Shaping a minibinder for a nucleotidyltransferase domain

A tryptophan sits on one helix of the target, its broad aromatic ring set among leucine, glutamine and arginine neighbours. The target is a polymerase beta nucleotidyltransferase domain-containing protein from Bacteria candidate phyla, and the binder is a 77-residue minibinder.

Target sequence: MSKADVKKIVKKYAKNLHKSDFPFSAIYLFGSHVTGKARKWSDIDVAVISNKLKGNKEKNILRLWQLRRDIDTRIEPLGFTVREFQNDEDPMVYEIRKTGIRIM

Starting binder: GLERLSPELREAVLSAARAYVPAEGEEILTMEEFIQVVLYEQRVHRVYARARGLTDEEAEEEFIRILAEYEARLKAQ

This is the structural model for those sequences.
């Protein structure tokens, strides 16, 4: 699967979040599909930046997983609030900001 | 899911799920929902463990210990 194909899948996911009243500030593609190490069956790692995660975090994480179902079940969403994503000392945030691709 | 986990990690996840009791004021999750949250946390743990220089096997062993500690705290309440 090409990087362009993966970007299309992630854009579809973002549109589904929007349609389903899940607000977000940004969506990043990161991980193996960005670094070029992805295999055909690799997870599609997606960071969702949303302040909806300030409240009811567990249910909202589950909602992110539910909303991938009709798009592509290889999507693996990770959720961050805006403040969490501003923390450059977090190694995962640093990796996503440095190597990830902003899709939305 | 659960089927992709090693037998040891799968048992640790299921054991924690059977002991799951929501804290006061927290949303009540079904067992299936709790398992999905734990799988999410396991994936997060693996990413951070790699940044620390751990192998995936070492990260798994560490997460199993974390789940065991969590379960012990639940049973002590």
């Amino acid at each position: 699967m090409s990087k362009a194909d993966v970007k299309k899948i992630v854009k579809k996911y973002a549109k589904n979040l929007h349609k389903s009243d899940f607000p977000f500030s940004a969506i990043y593609l990161f991980g193996s599909h960005v670094t070029g190490k992805a295999r055909k069956w690799s997870d599609i790692d997606v960071a969702v930046i949303s302040n909806k995660l300030k409240g009811n975090k567990e249910k909202n994480i589950l909602r992110l997983w539910q909303l991938r179902r009709d798009i592509d079940t290889r999507i693996e969403p990770l959720g961050f609030t805006v403040r969490e994503f501003q923390n450059d000392e977090d190694p995962m945030v640093y990796e996503i900001r440095k190597t990830g691709i902003r899709i939305m | 899911g659960l089927e992709r986990l090693s037998p040891e990690l799968r048992e640790a996840v299921l054991s924690a799920a059977r002991a799951y009791v929501p804290a006061e004021g927290e949303e009540i999750l079904t067992m299936e929902e709790f398992i999905q949250v734990v799988l999410y946390e396991q994936r997060v743990h693996r990413v951070y463990a790699r940044a620390r220089g751990l192998t995936d096997e070492e990260a798994e062993e560490e997460f199993i210990r974390i789940l065991a500690e969590y379960e012990a705290r639940l049973k002590a309440q």

All structures and binding changes here are computed, not measured. Each design makes one mutation in the incumbent, the best binder so far, and is compared with it.

Give me a call on Q36L, in the binder's second helix: keep, cut, or indifferent?

Prediction: Indifferent; modelled binding is flat. Leucine replaces a polar amide with hydrocarbon, but neither version has a reliable placement on the target. The starting binder remains the incumbent.

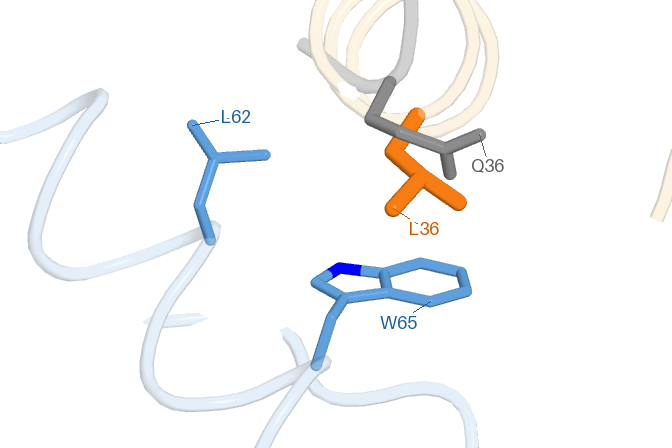
Q36L beside target L62 and W65, with the old side chain gray, the new one orange and target residues blue. In every panel, a dashed line is a polar contact in that particular model; the text follows the consensus of the predictions, so the two can differ.

Is V21I, in the first helix, neutral as far as predicted binding goes?

Prediction: Yes, neutral. The side chain grows by one carbon, and the binder's position stays uncertain.

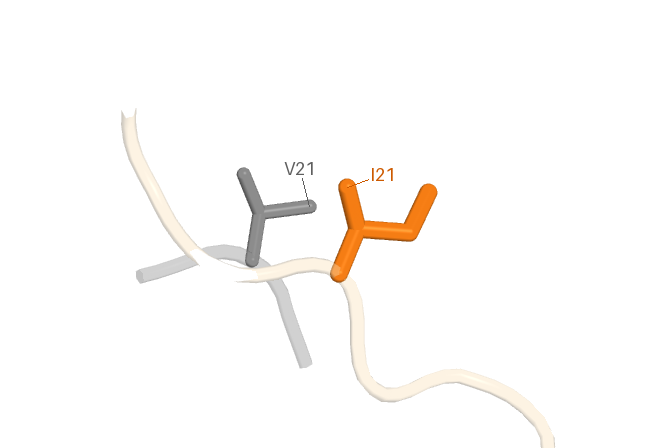
V21I, with no target residue near enough to draw.

True or false: R43L, in the second helix, would boost the binder's predicted affinity.

Prediction: False; expected affinity goes down. Leucine removes a positive charge, but neither binder docks convincingly, so contacts cannot explain the drop.

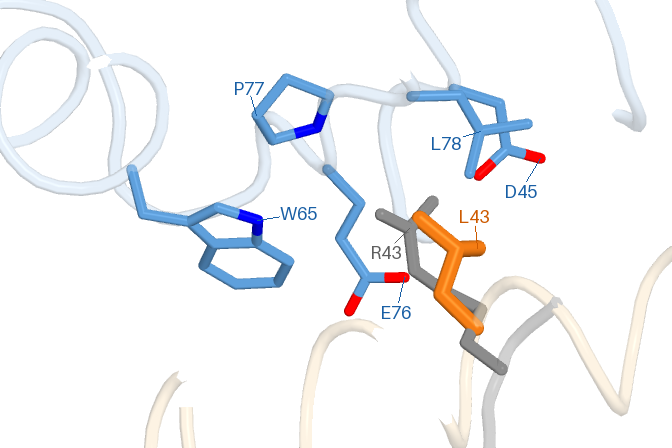
R43L with target D45, W65, E76 and L78.

Could you check whether R43G gives the target a stronger predicted partner than the incumbent?

Prediction: No, a weaker one. Glycine removes the side chain and tends to loosen helices, though there is again no dependable pose to interpret.

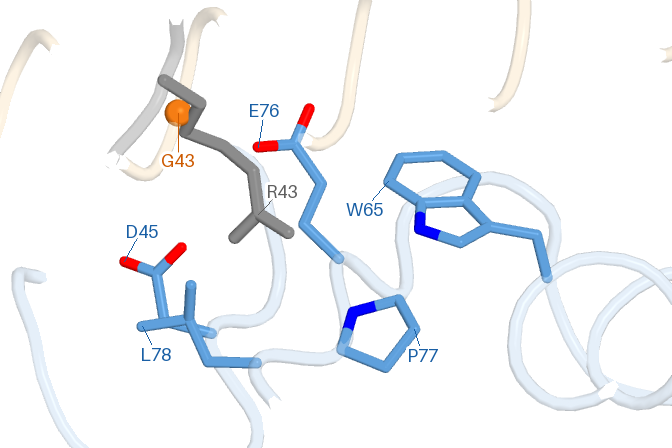
R43G with target D45, W65, E76 and L78.

Give me a call on Y40V, also in the second helix: keep, cut, or indifferent?

Prediction: Keep; modelled binding improves greatly. The binder now adopts a well-defined pose, with V40 against target W65 and E76. Tyrosine's long, rigid side chain may fit this spot poorly. This design becomes the incumbent.

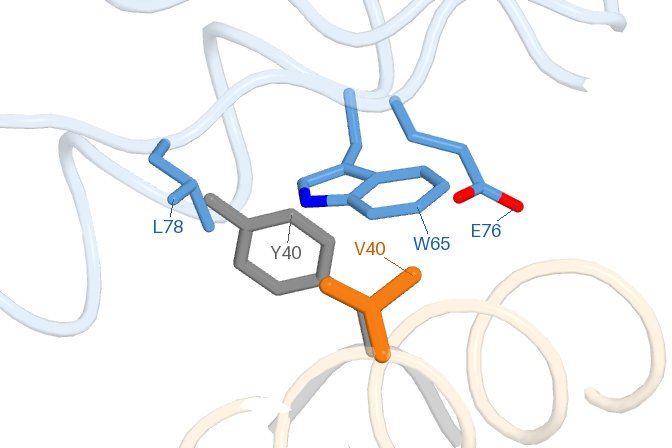
Y40V near target W65, E76 and L78, with the earlier binder overlaid on the variant's pose.

Is R43H a neutral mutation for predicted binding?

Prediction: No, it is strongly detrimental. In the incumbent, R43 forms salt bridges with target D45 and E76. Histidine, shorter and mostly uncharged, probably cannot replace them, and the docking becomes uncertain.

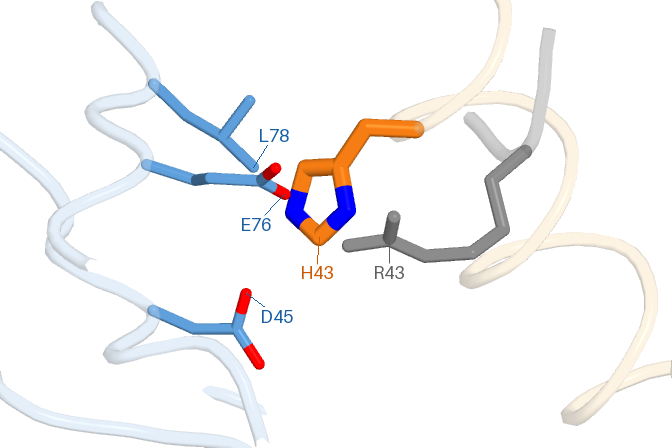
R43H beside target D45, E76 and L78.

True or false: V47M, further along the second helix, would raise predicted affinity.

Prediction: False; expected affinity falls sharply. V47 rests against target P91 and M92, whereas M47 meets target E76 and L78 in a different pose. The longer side chain may not fit the original arrangement.

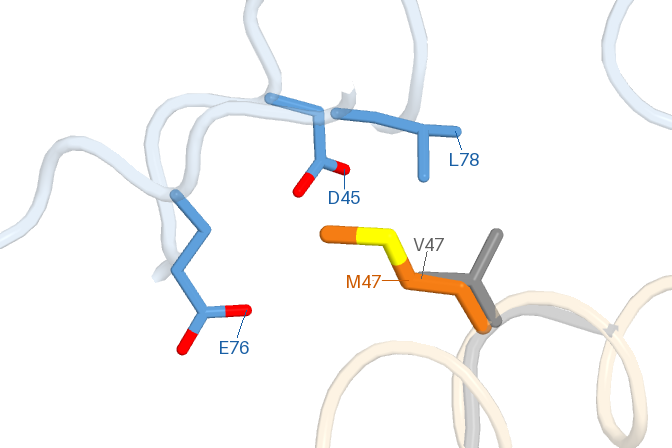
V47M near target D45, E76 and L78, with the earlier binder overlaid on the variant's pose.

Does R43I give the target a stronger predicted partner than the incumbent?

Prediction: No, a far weaker one. Isoleucine cannot form arginine's salt bridges to target D45 and E76, and no trustworthy pose emerges. This acidic patch appears to favor a positive partner.

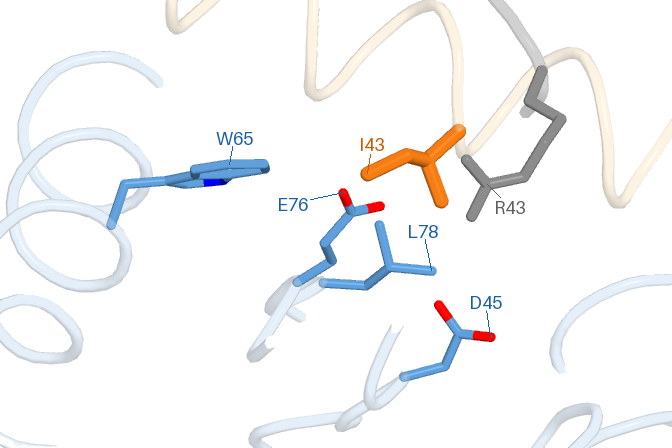
R43I with target D45, W65, E76 and L78.

Your call on Y48F, in the second helix: keep, cut, or indifferent?

Prediction: Cut; modelled binding worsens greatly. Y48 lies against target D90, P91 and M92 and hydrogen-bonds to D90. Phenylalanine lacks only the hydroxyl, yet the binder loses its clear placement, suggesting that this bond matters.

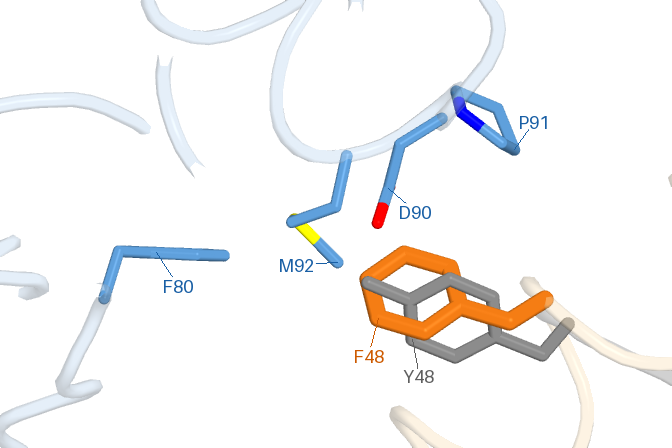
Y48F among target F80, D90, P91 and M92.

Is Y48K neutral as far as predicted binding goes?

Prediction: No, it is very detrimental. Lysine could in principle pair with target D90, but the binder finds no convincing position. Charge apparently cannot replace tyrosine's ring and hydroxyl.

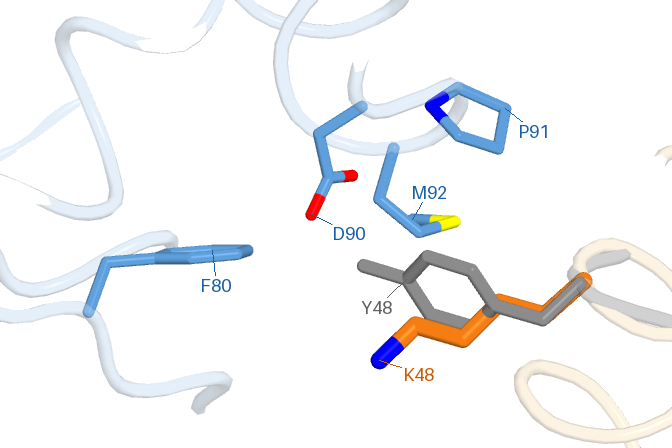
Y48K overlaid on the earlier pose, with target F80, D90, P91 and M92.

True or false: E33D, early in the second helix, would boost predicted affinity.

Prediction: False; expected affinity stays level. E33 forms a salt bridge with target R69, and the shorter D33 pairs with both R68 and R69. Binder Q36 also gains hydrogen bonds to target E76 and the T73 backbone. The extra contacts bring no evident benefit, so E33 stays.

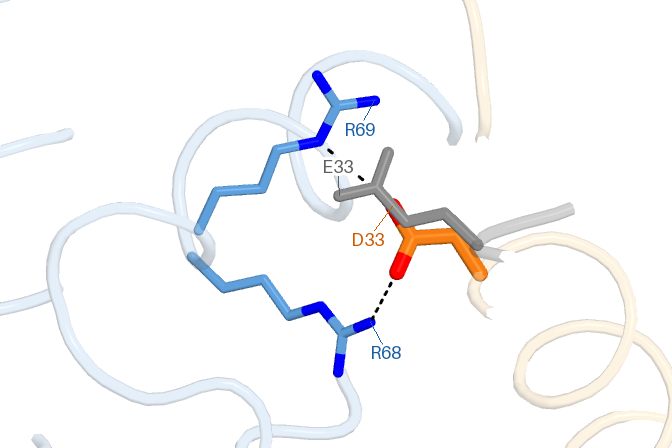
E33D beside target R68 and R69.

If you have time, could you check whether V47E makes a stronger predicted partner?

Prediction: No, a much weaker one. Glutamate gives up valine's packing against target P91 and M92 and finds no lasting contact, plausibly because charge suits this nonpolar patch poorly. Binder Y48 also loses its hydrogen bond to target D90. New contacts from binder Y20 and F34 to target L62, and binder Y70 to target E58, do not compensate.

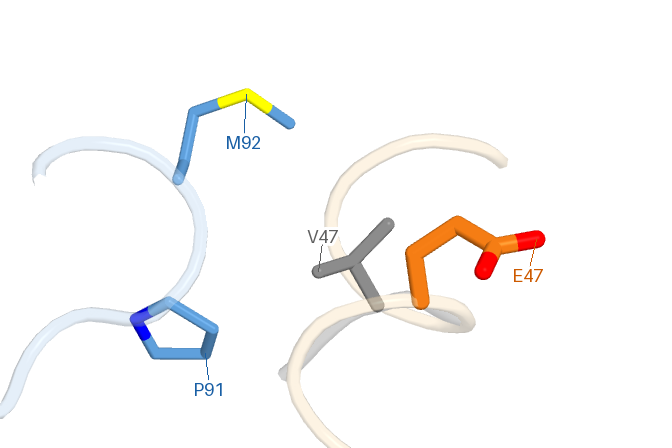
V47E beside target P91 and M92.

Give me a call on E33W: keep, cut, or indifferent?

Prediction: Cut; modelled binding worsens. Tryptophan trades the salt bridge with target R69 for packing against L62 and W65, and the pose shifts. Binder Q36 gains hydrogen bonds, but the backbone of binder I28 loses its bonds to target Q66 and R69. The losses seem to outweigh the gains.

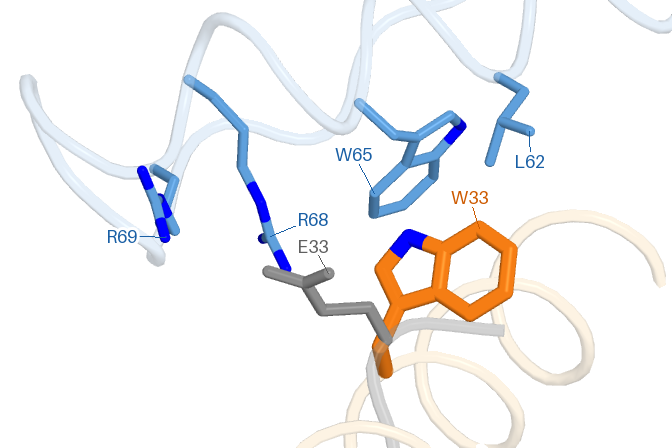
E33W with target L62, W65, R68 and R69.

Is V37M, in the second helix, neutral for predicted binding?

Prediction: No, it is beneficial. Both residues touch target L62 and W65, but flexible methionine may fit them more closely, and it generally suits helices better. Binder Q36 also gains hydrogen bonds to target E76 and the T73 backbone. M37 joins V40 in the incumbent.

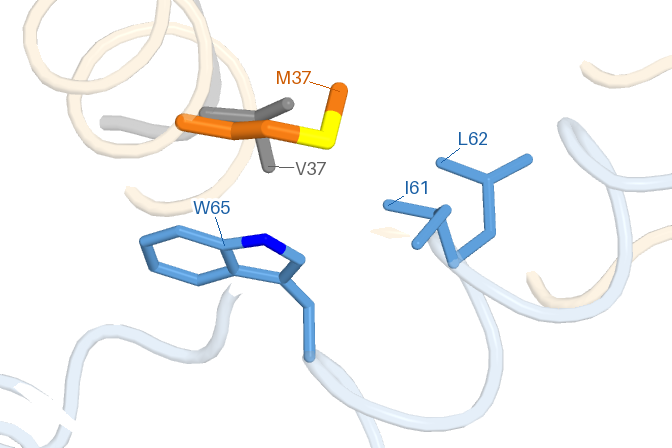
V37M beside target I61, L62 and W65.

True or false: L29Y, in the loop before the second helix, would raise predicted affinity.

Prediction: False; expected affinity goes down. Leucine nestles against target L62, W65 and Q66, while tyrosine retains only L62. The larger, flat ring is presumably a poorer match.

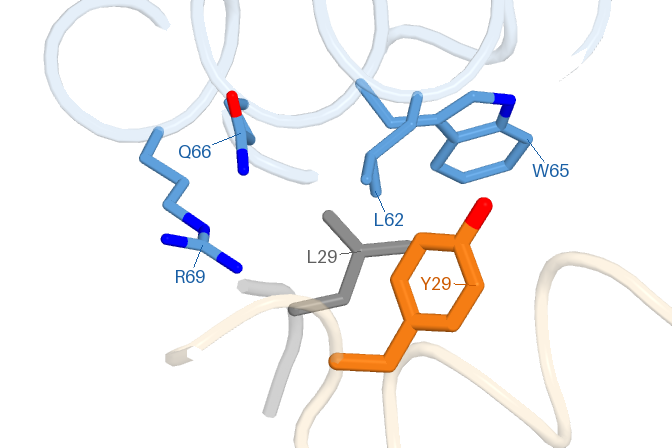
L29Y with target L62, W65, Q66 and R69.

Could you check whether V40H gives the target a stronger predicted partner?

Prediction: Yes, a stronger one. Histidine keeps valine's contacts with target W65 and E76 and also reaches L78. Binder I28 gains packing against target K59, L62 and Q66, while binder Q36 loses its hydrogen bonds and its contact with target W65. The broader packing may explain the gain, and H40 enters the incumbent.

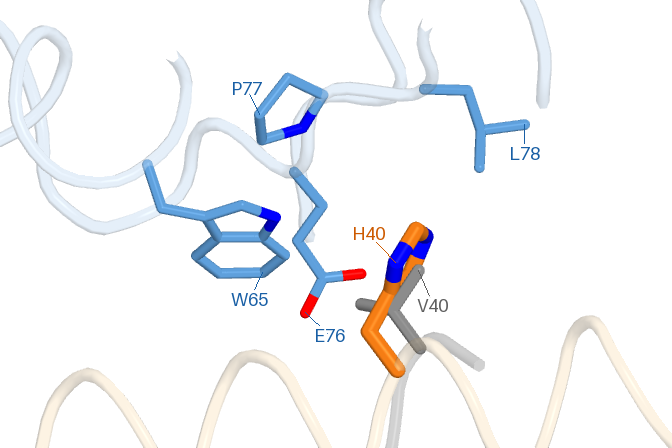
V40H among target W65, E76, P77 and L78.

Your call on H40K: keep, cut, or indifferent?

Prediction: Indifferent; modelled binding is flat. Lysine preserves the packing against target W65, E76 and L78 and adds salt bridges to D45 and E76, while binder I28 loses touch with target K59. The cost of stripping water from charges may offset the new bridges. H40 stays.

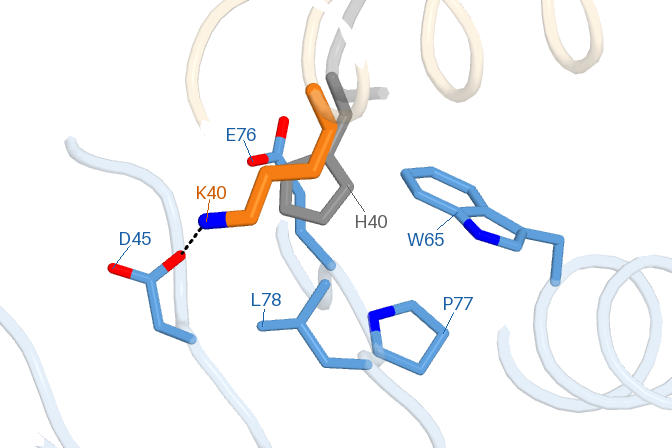
H40K with target D45, W65, E76 and L78.

The best design overall carries V37M and Y40H, the latter reached by way of valine. It has a confidently modelled interface and is predicted to bind far better than the start.

Final binder: GLERLSPELREAVLSAARAYVPAEGEEILTMEEFIQMVLHEQRVHRVYARARGLTDEEAEEEFIRILAEYEARLKAQ

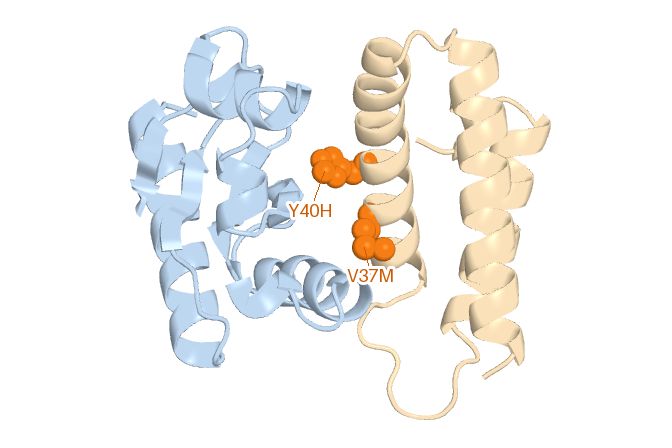
The final complex, with the target pale blue, the binder pale orange and the mutated side chains M37 and H40 as orange spheres.

The predictions favor a binder whose second helix spans the target from L62 and W65 to the loop bearing D90, P91 and M92. Against L62 and W65, they prefer methionine to valine at binder position 37, and leucine to tyrosine at loop position 29. At position 40, histidine and lysine both reach target L78 and fare alike, with valine behind them and tyrosine best avoided.

They also favor arginine at binder position 43, facing target E76, and either acidic residue at 33, facing target R69. At the target loop, the preferred pair is a compact, nonpolar valine at 47 and a tyrosine, hydroxyl included, at 48. Binder I28, V44 and A51 add packing, and binder R73 pairs with target E58, although no mutation tests these positions.

The changes the predictions disfavor are removing the charge at 43, placing a long or acidic side chain at 47, losing the tyrosine at 48, and putting bulky aromatics at 29 or 33.